# Shaping a minibinder against a Gordonia amarae rhodanese domain protein

The target is a rhodanese domain-containing protein from the bacterium Gordonia amarae.

Target sequence: MTAVLSTVRVSTTSDLRISVLVSEYAGLTADGVIAVDMRSQHQRDVQGVLPGALAVDAGDVLDRLTPGTRESLRVASPEARWVLISDDGHDAEWLAWHLQARGISGATFLVGGFAALHAARVRAPLDSGELATISAH

Its site centres on a helix with exposed aromatic side chains and charged residues nearby. We approach it with a largely helical minibinder of 92 residues.

Starting binder: EEELAKFSEEEREELAKFFEEYLRELRKAKRKGFKSLSKSERKKILRKIQSKFFRRVLSLISKTHSQEAIRAFFAVLIALMDKAWEALERED

Predicted starting complex, target first:
Amino acid sequence: MTAVLSTVRVSTTSDLRISVLVSEYAGLTADGVIAVDMRSQHQRDVQGVLPGALAVDAGDVLDRLTPGTRESLRVASPEARWVLISDDGHDAEWLAWHLQARGISGATFLVGGFAALHAARVRAPLDSGELATISAH
Amino acid sequence: EEELAKFSEEEREELAKFFEEYLRELRKAKRKGFKSLSKSERKKILRKIQSKFFRRVLSLISKTHSQEAIRAFFAVLIALMDKAWEALERED
Repeated sequence: MTAVLSTVRVSTTSDLRISVLVSEYAGLTADGVIAVDMRSQHQRDVQGVLPGALAVDAGDVLDRLTPGTRESLRVASPEARWVLISDDGHDAEWLAWHLQARGISGATFLVGGFAALHAARVRAPLDSGELATISAH
Repeated sequence: EEELAKFSEEEREELAKFFEEYLRELRKAKRKGFKSLSKSERKKILRKIQSKFFRRVLSLISKTHSQEAIRAFFAVLIALMDKAWEALERED
């Protein structure tokens, strides 16, 4: 399978990205990148949910994002683009690499994770009510 | 093996140590009655062992190697991990 990834793409691996900065997050999700909140339910309960993101516990990420299985998310297609969000980015980082190694070339991770998004949200003024959910799009 | 040629001898030695520890943790889980657990419980244990292993790997290589090298190496690691898991499953 892994050799197939490098063969099928034909393109260079330099076209692939692995990381997403907080400054890029809103634009990418507005452009169709699917945000996946892989924090535990306890963390979501304590720190709050991430609006517009699919909640998929870290242990299920590989199964749910891989297309064509019984456990696959409906939106999990070979062309899907993902940004994984863990608490501080570290768990998301290795899962993004793991997904890419299995042929899911659109998998990325958010640098700094939920903590970085939360810090940016606290200091940014909001135009309230305007961020419609983007997880279904 | 080709992907490993891009790593230093010291890096290869450390990576081998991390993988040996990973295998040791898998065998330990199996001895503790891994098969008597539900699929969900087994997956949770495997995730913890994998997380520990991969964090060490990324800490070692992520700032000194290209994304292409890291991606290629993960493909090798994933294949080795899949084979190790299959072997453990067969022993029962």

At the outset, the binder's second helix lays Q50, S51, F54 and L58 against target W94, while its third helix gathers Q67, I70, R71 and F74 around target W97. Salt bridges border this patch: K43 with target D63, R55 with target D91, and D82 with target R102.

All structures and effects on binding here come from computation rather than experiment. Each step is compared with the parent, meaning the best design so far. Residues belong to the binder unless marked as the target's.

## 1. Position 55

Replacing R with F at position 55 is predicted to be damaging. In the second helix, R55 forms a salt bridge with target D91 and rests against target H90. Phenylalanine cannot pair with an acid, which may explain the loss, but the variant's placement is too uncertain to describe its contacts. The parent stays.

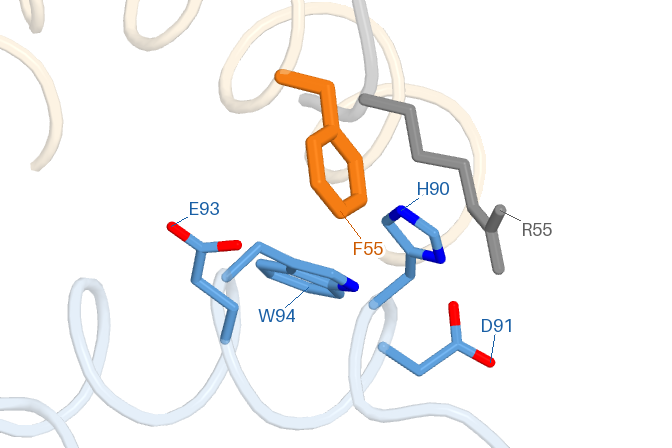
R to F at position 55, with the old side chain gray, the new one orange, and target H90, D91, E93 and W94 blue. Each close-up shows one of several predicted models, with close polar atoms joined by dashes; only those that persist from model to model count as bonds in the text.

## 2. Position 3

With E to H at position 3, predicted affinity rises. This position lies in a short strand near the binder's N terminus, and neither side chain makes a lasting contact with the target. The replacement removes a negative charge, but the contacts do not explain the gain. H3 is carried forward.

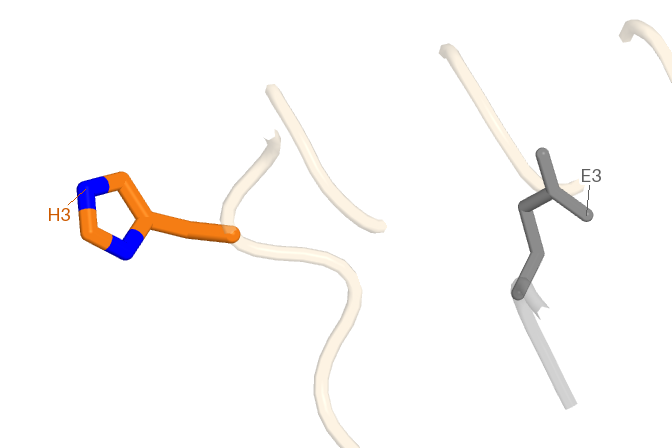
E to H at position 3, with the old binder overlaid on the new pose and no target residue near enough to draw.

## 3. Position 54

F to I at position 54 is expected to hurt. Both residues touch target W94 from the second helix, but with isoleucine the binder shifts. Q50 leaves target W94, S51 loses its hydrogen bond to target D91, and K43 loses a salt bridge to target D60. The flat ring probably seats the helix better than a smaller, branched side chain. We keep F54.

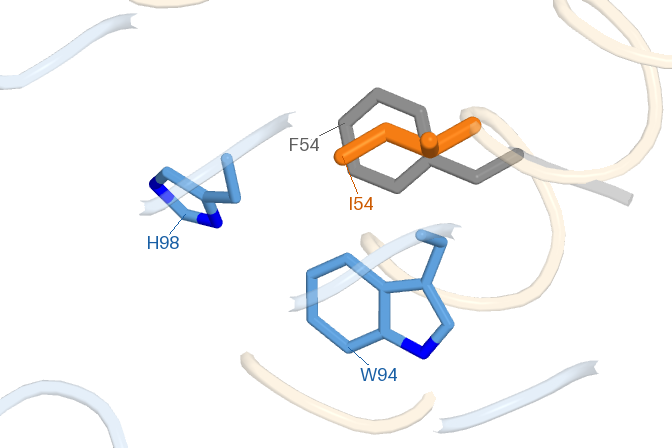
F to I at position 54, beside target W94 and H98.

## 4. Positions 4 and 19

Together, L to A at position 4 and F to Y at position 19 bring a large predicted gain. Neither old residue has a steady target partner. Now A4, in the strand, grazes target V8, R9 and V10, while Y19, in the first helix, lies against target M1. R12 also reaches target L5, and R71 gains a hydrogen bond to target S14.

Better engagement of the target's N-terminal segment is a plausible cause, though we cannot divide the credit between the replacements. Both enter the parent.

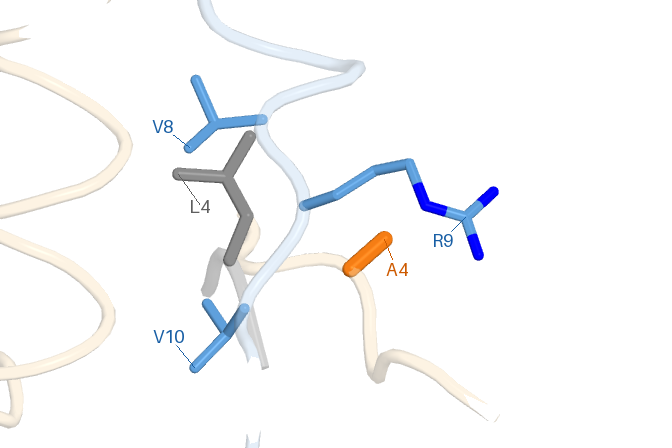
L to A at position 4 near target V8, R9 and V10, with the old binder overlaid on the new pose.

## 5. Position 71

Predicted affinity falls sharply with R to W at position 71. From the third helix, R71 hydrogen-bonds to target S14 and Q100 and leans on target L16 and W97. The variant cannot be placed reliably. A rigid indole presumably cannot reproduce arginine's long reach and multiple hydrogen-bond donors, and R71 stays.

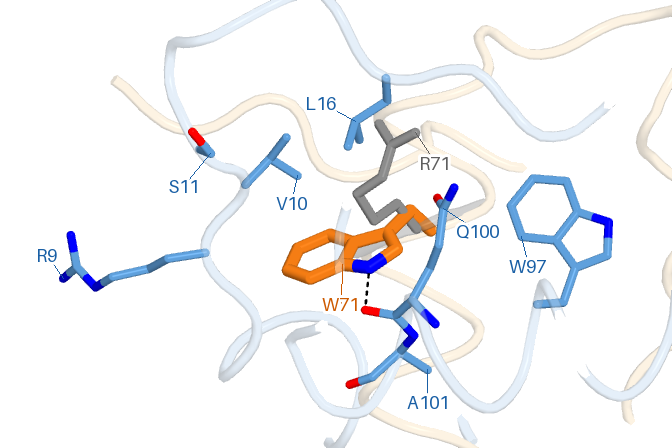
R to W at position 71, among target residues including L16, W97 and Q100.

## 6. Position 12

R to Y at position 12 gives a predicted loss. R12, in the first helix, rests on target L5, whereas tyrosine hydrogen-bonds to the backbone of target T2. L15 and F73 also lose touch with target L5. The new bond and some added packing elsewhere apparently do not repay uncovering that leucine, so the parent is unchanged.

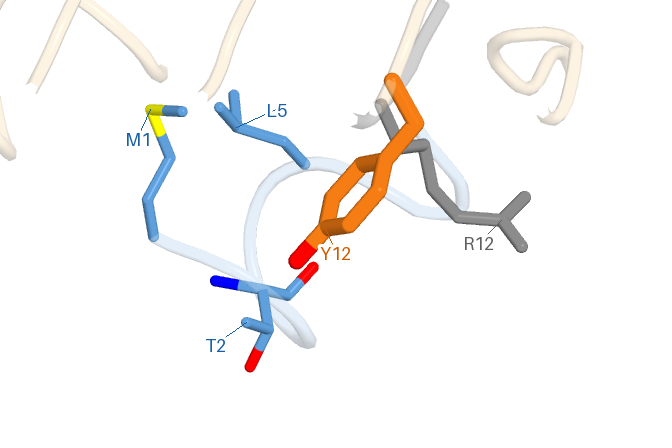
R to Y at position 12, near target M1, T2 and L5.

## 7. Positions 19 and 72

Combining Y to F at position 19 with A to E at position 72 is predicted to be damaging. In the third helix, A72 only brushes target V8 and R9, while E72 forms a salt bridge with target R9. However, F19 lacks tyrosine's contact with target M1, and the backbone hydrogen bonds from H3 to target V10 and A5 to target V8 disappear. Either replacement could be responsible, and neither is kept.

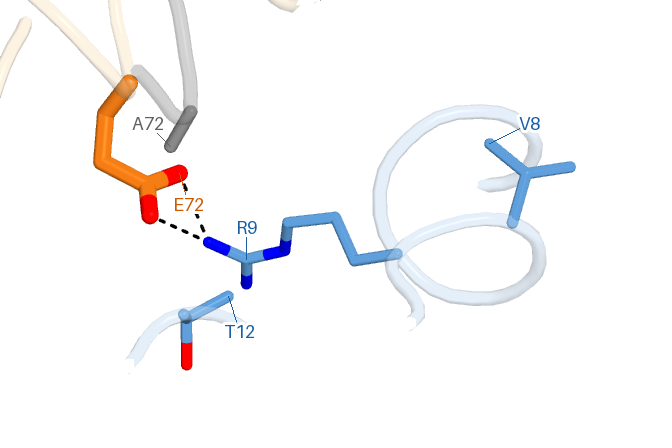
A to E at position 72, near target V8, R9 and T12.

## 8. Position 19

Y to T at position 19 is expected to hurt badly. Threonine still touches target M1, but R12 and L15 come away from target L5, which V76 now meets. The large tyrosine ring may hold the first helix where its neighbours pack well, something mere contact does not ensure. Y19 remains.

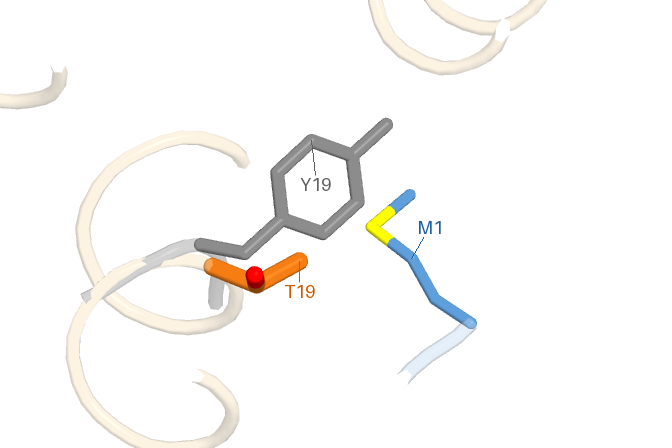
Y to T at position 19, beside target M1.

## 9. Position 15

Predicted affinity falls with L to Y at position 15. Leucine in this first-helix position touches target L5, and tyrosine touches both target L5 and M1. Meanwhile L77 takes over from L80 against target M1, and K43 loses its salt bridge to target D60. The extra bulk may disturb the surrounding fit. We retain L15.

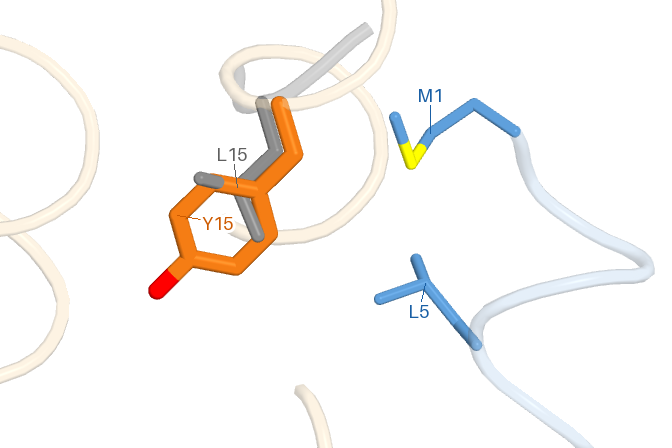
L to Y at position 15, beside target M1 and L5.

## 10. Positions 51 and 55

S to Q at position 51 and R to K at position 55 together produce a large predicted loss. In the parent, S51 hydrogen-bonds to target D91, and R55 forms salt bridges with target D88 and D91. Both new residues simply lie against target W94. Lysine preserves the charge but lacks the broad guanidinium group that can span neighbouring acids. Losing this polar network probably matters, though the replacements are not tested separately. Both are dropped.

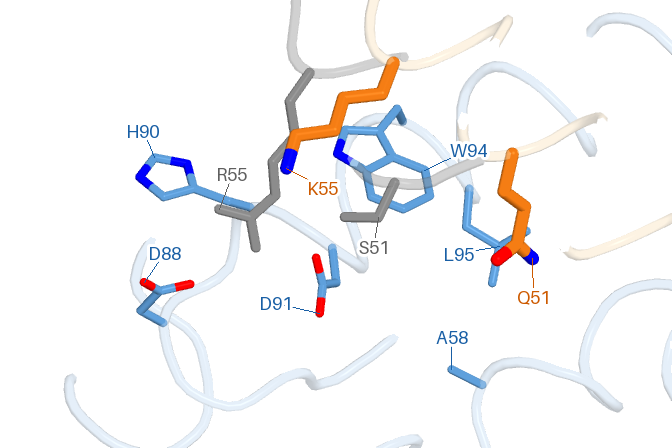
S to Q at position 51 and R to K at position 55, near target D88, H90, D91 and W94.

## 11. Positions 58 and 71

The pairing of L to M at position 58 with R to M at position 71 is predicted to be severely damaging. L58 fits against target E93, W94 and W97, while M58 only skims target E93 and W97. M71 touches target W97 and Q100 without arginine's hydrogen bonds. The binder shifts and loses its backbone pairing with target V8 and V10. Both replacements may contribute, and the parent stands.

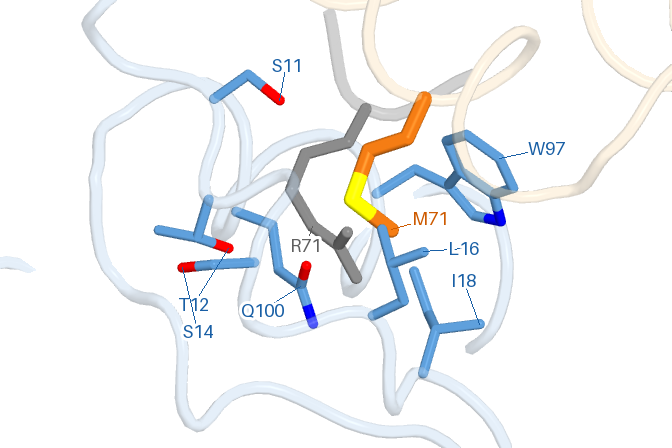
R to M at position 71, among target residues including S14, L16, W97 and Q100.

## 12. Position 68

E to L at position 68 makes predicted affinity fall steeply. E68, in the third helix, has only glancing contact with target V10, S11 and S14. Leucine reaches target L16, but R71 loses its hydrogen bond to target S14 and R55 its salt bridge to target D88. Glutamate might help orient R71, one helical turn away. E68 is kept.

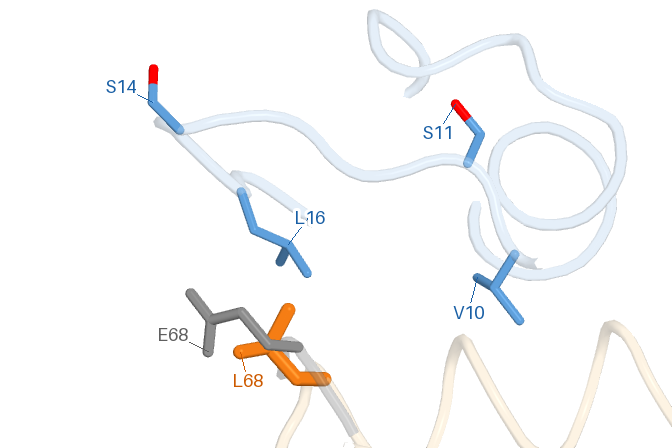
E to L at position 68, near target V10, S11, S14 and L16.

## 13. Position 50

A large predicted loss follows Q to H at position 50. Glutamine lies against target W94, which histidine hardly reaches. R12 and L15 also leave target L5, and R55 parts from target D88. The shorter, stiffer side chain seems less able to follow the tryptophan's surface. Q50 stays.

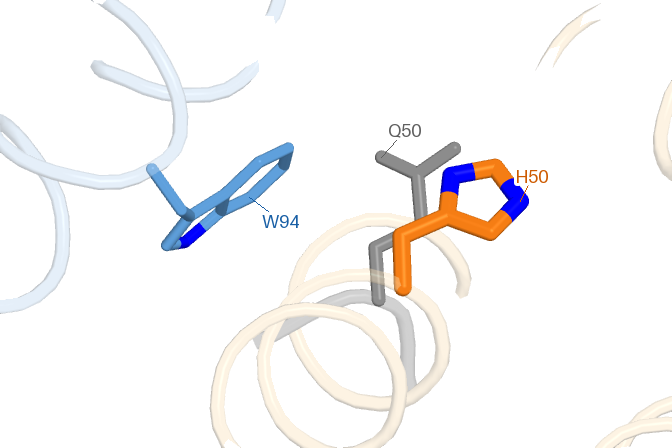
Q to H at position 50, beside target W94.

## 14. Position 68

E to Q at position 68 is expected to hurt greatly. Where glutamate makes only faint contact, glutamine adds a hydrogen bond to the backbone of target S14, so the contacts do not account for the result. Both leucine and the similarly shaped glutamine remove a negative charge, suggesting that the charge itself matters. The parent keeps E68.

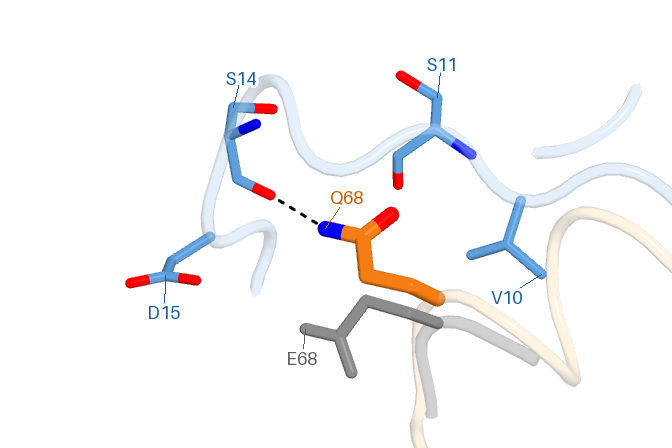
E to Q at position 68, near target V10, S11, S14 and D15.

## 15. Position 78

I to L at position 78 is predicted to be highly damaging. From the third helix, isoleucine contacts target H98 and R102, whereas leucine contacts target H98 and A101. In the second helix, K43, R47 and Q50 lose contacts with target D60, A58 and W94, respectively. Since the side chains are isomers, the position of the branch probably matters. I78 remains.

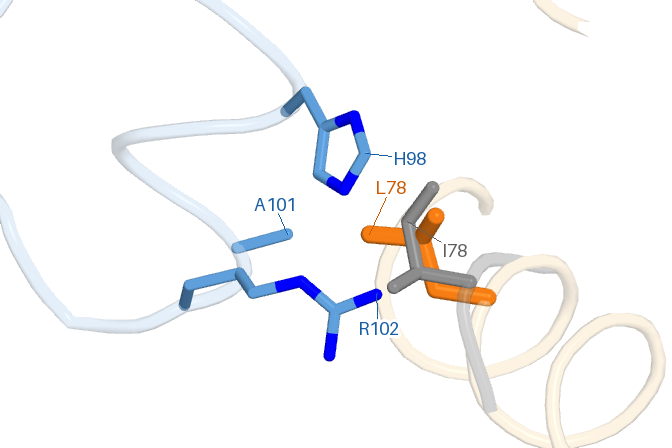
I to L at position 78, beside target H98, A101 and R102.

## 16. Positions 16 and 50

With A to L at position 16 and Q to R at position 50, predicted affinity falls a long way. L16 turns a light touch on target M1 into firmer packing from the first helix. R50, however, gives up target W94 and brings its positive charge close to target R102. The links from S51 to target D91 and R55 to target D88 also vanish. Repulsion is a plausible cause, but a cost from L16 cannot be excluded. Neither is retained.

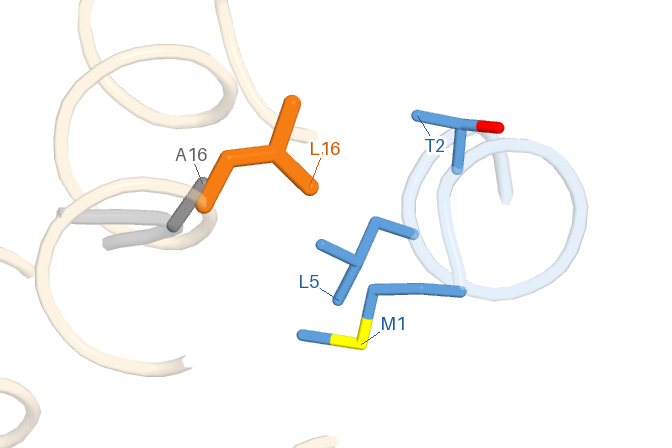
A to L at position 16, near target M1, T2 and L5.

## 17. Position 47

R to F at position 47 is predicted to be advantageous. In the parent, this second-helix arginine rests only on target A58. Phenylalanine settles among target M38, A58, G59, D91 and W94. Its ring appears to fill a largely nonpolar hollow beside the tryptophan, where a charged group would be costly to bury. F47 joins the parent.

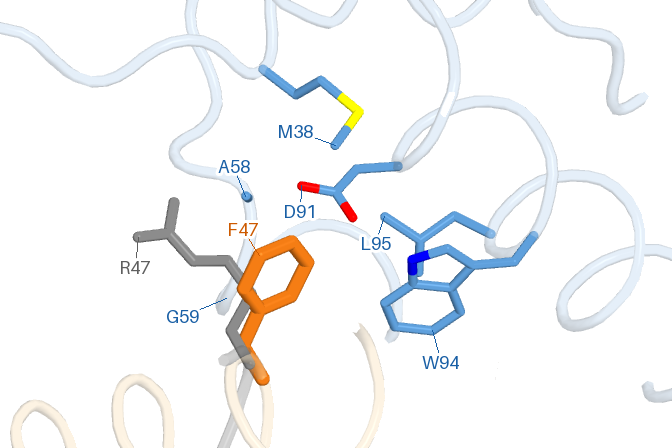
R to F at position 47, among target M38, A58, G59, D91, W94 and L95.

## 18. Position 80

L to E at position 80 is predicted to be tolerated, with essentially no change. L80, in the third helix, touches target V4, while glutamate has no steady partner. E1 also loses its backbone hydrogen bond to target T12, and A16 leaves target M1. These contacts may contribute little, or their loss may be offset in ways we cannot see. With no predicted gain, L80 stays.

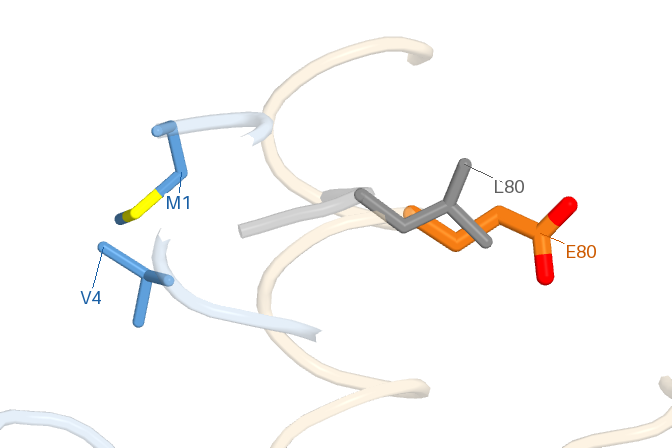
L to E at position 80, near target M1 and V4.

## The resulting design

The best design is the one from step 17. It carries E to H at position 3, L to A at position 4, F to Y at position 19 and R to F at position 47. It shows a large predicted gain over the start, and its interface is modelled with confidence.

Final binder: EEHAAKFSEEEREELAKFYEEYLRELRKAKRKGFKSLSKSERKKILFKIQSKFFRRVLSLISKTHSQEAIRAFFAVLIALMDKAWEALERED

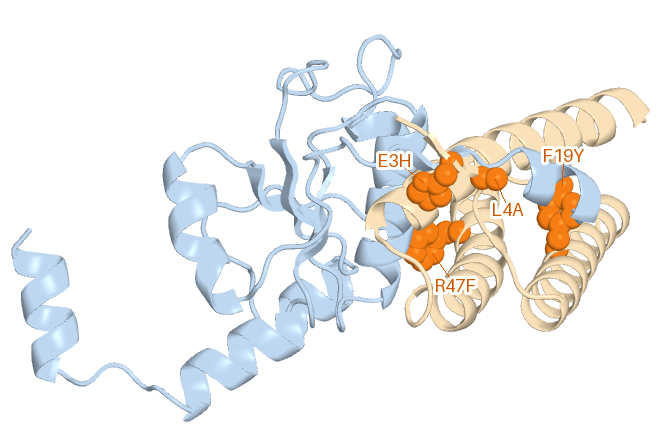
The whole final complex, with the target pale blue, the binder pale orange, and side chains that differ from the start as orange spheres.

## What this target wants from a binder

The predictions favor close packing around target W94 and W97. Aromatic F47 and F54, flexible Q50 and aliphatic L58 cover the former, while L58, I70, R71 and F74 meet the latter. Beside them, target H98 and R102 are better served by isoleucine than leucine at binder position 78.

Around this core, they favor specific polar groups: a small hydroxyl at position 51 and arginine at 55 for the acidic patch of target D88 and D91, and arginine at 71 for target Q100. Glutamate is preferred at 68 despite its scant direct contact.

They also favor holding the target's N-terminal segment. The backbones of H3 and A5 pair with target V10 and V8, Y19 covers target M1, and R12 and L15 lie against target L5. Position 80 appears more permissive.

The predictions argue against aromatic replacements at 12, 15, 50, 55 and 71, smaller side chains in place of the rings at 19 and 54, a neutral residue at 68, and possibly positive charge near target R102. Even a conservative replacement, or one that adds a contact, can lower predicted affinity, so each should be judged by what happens across the whole interface.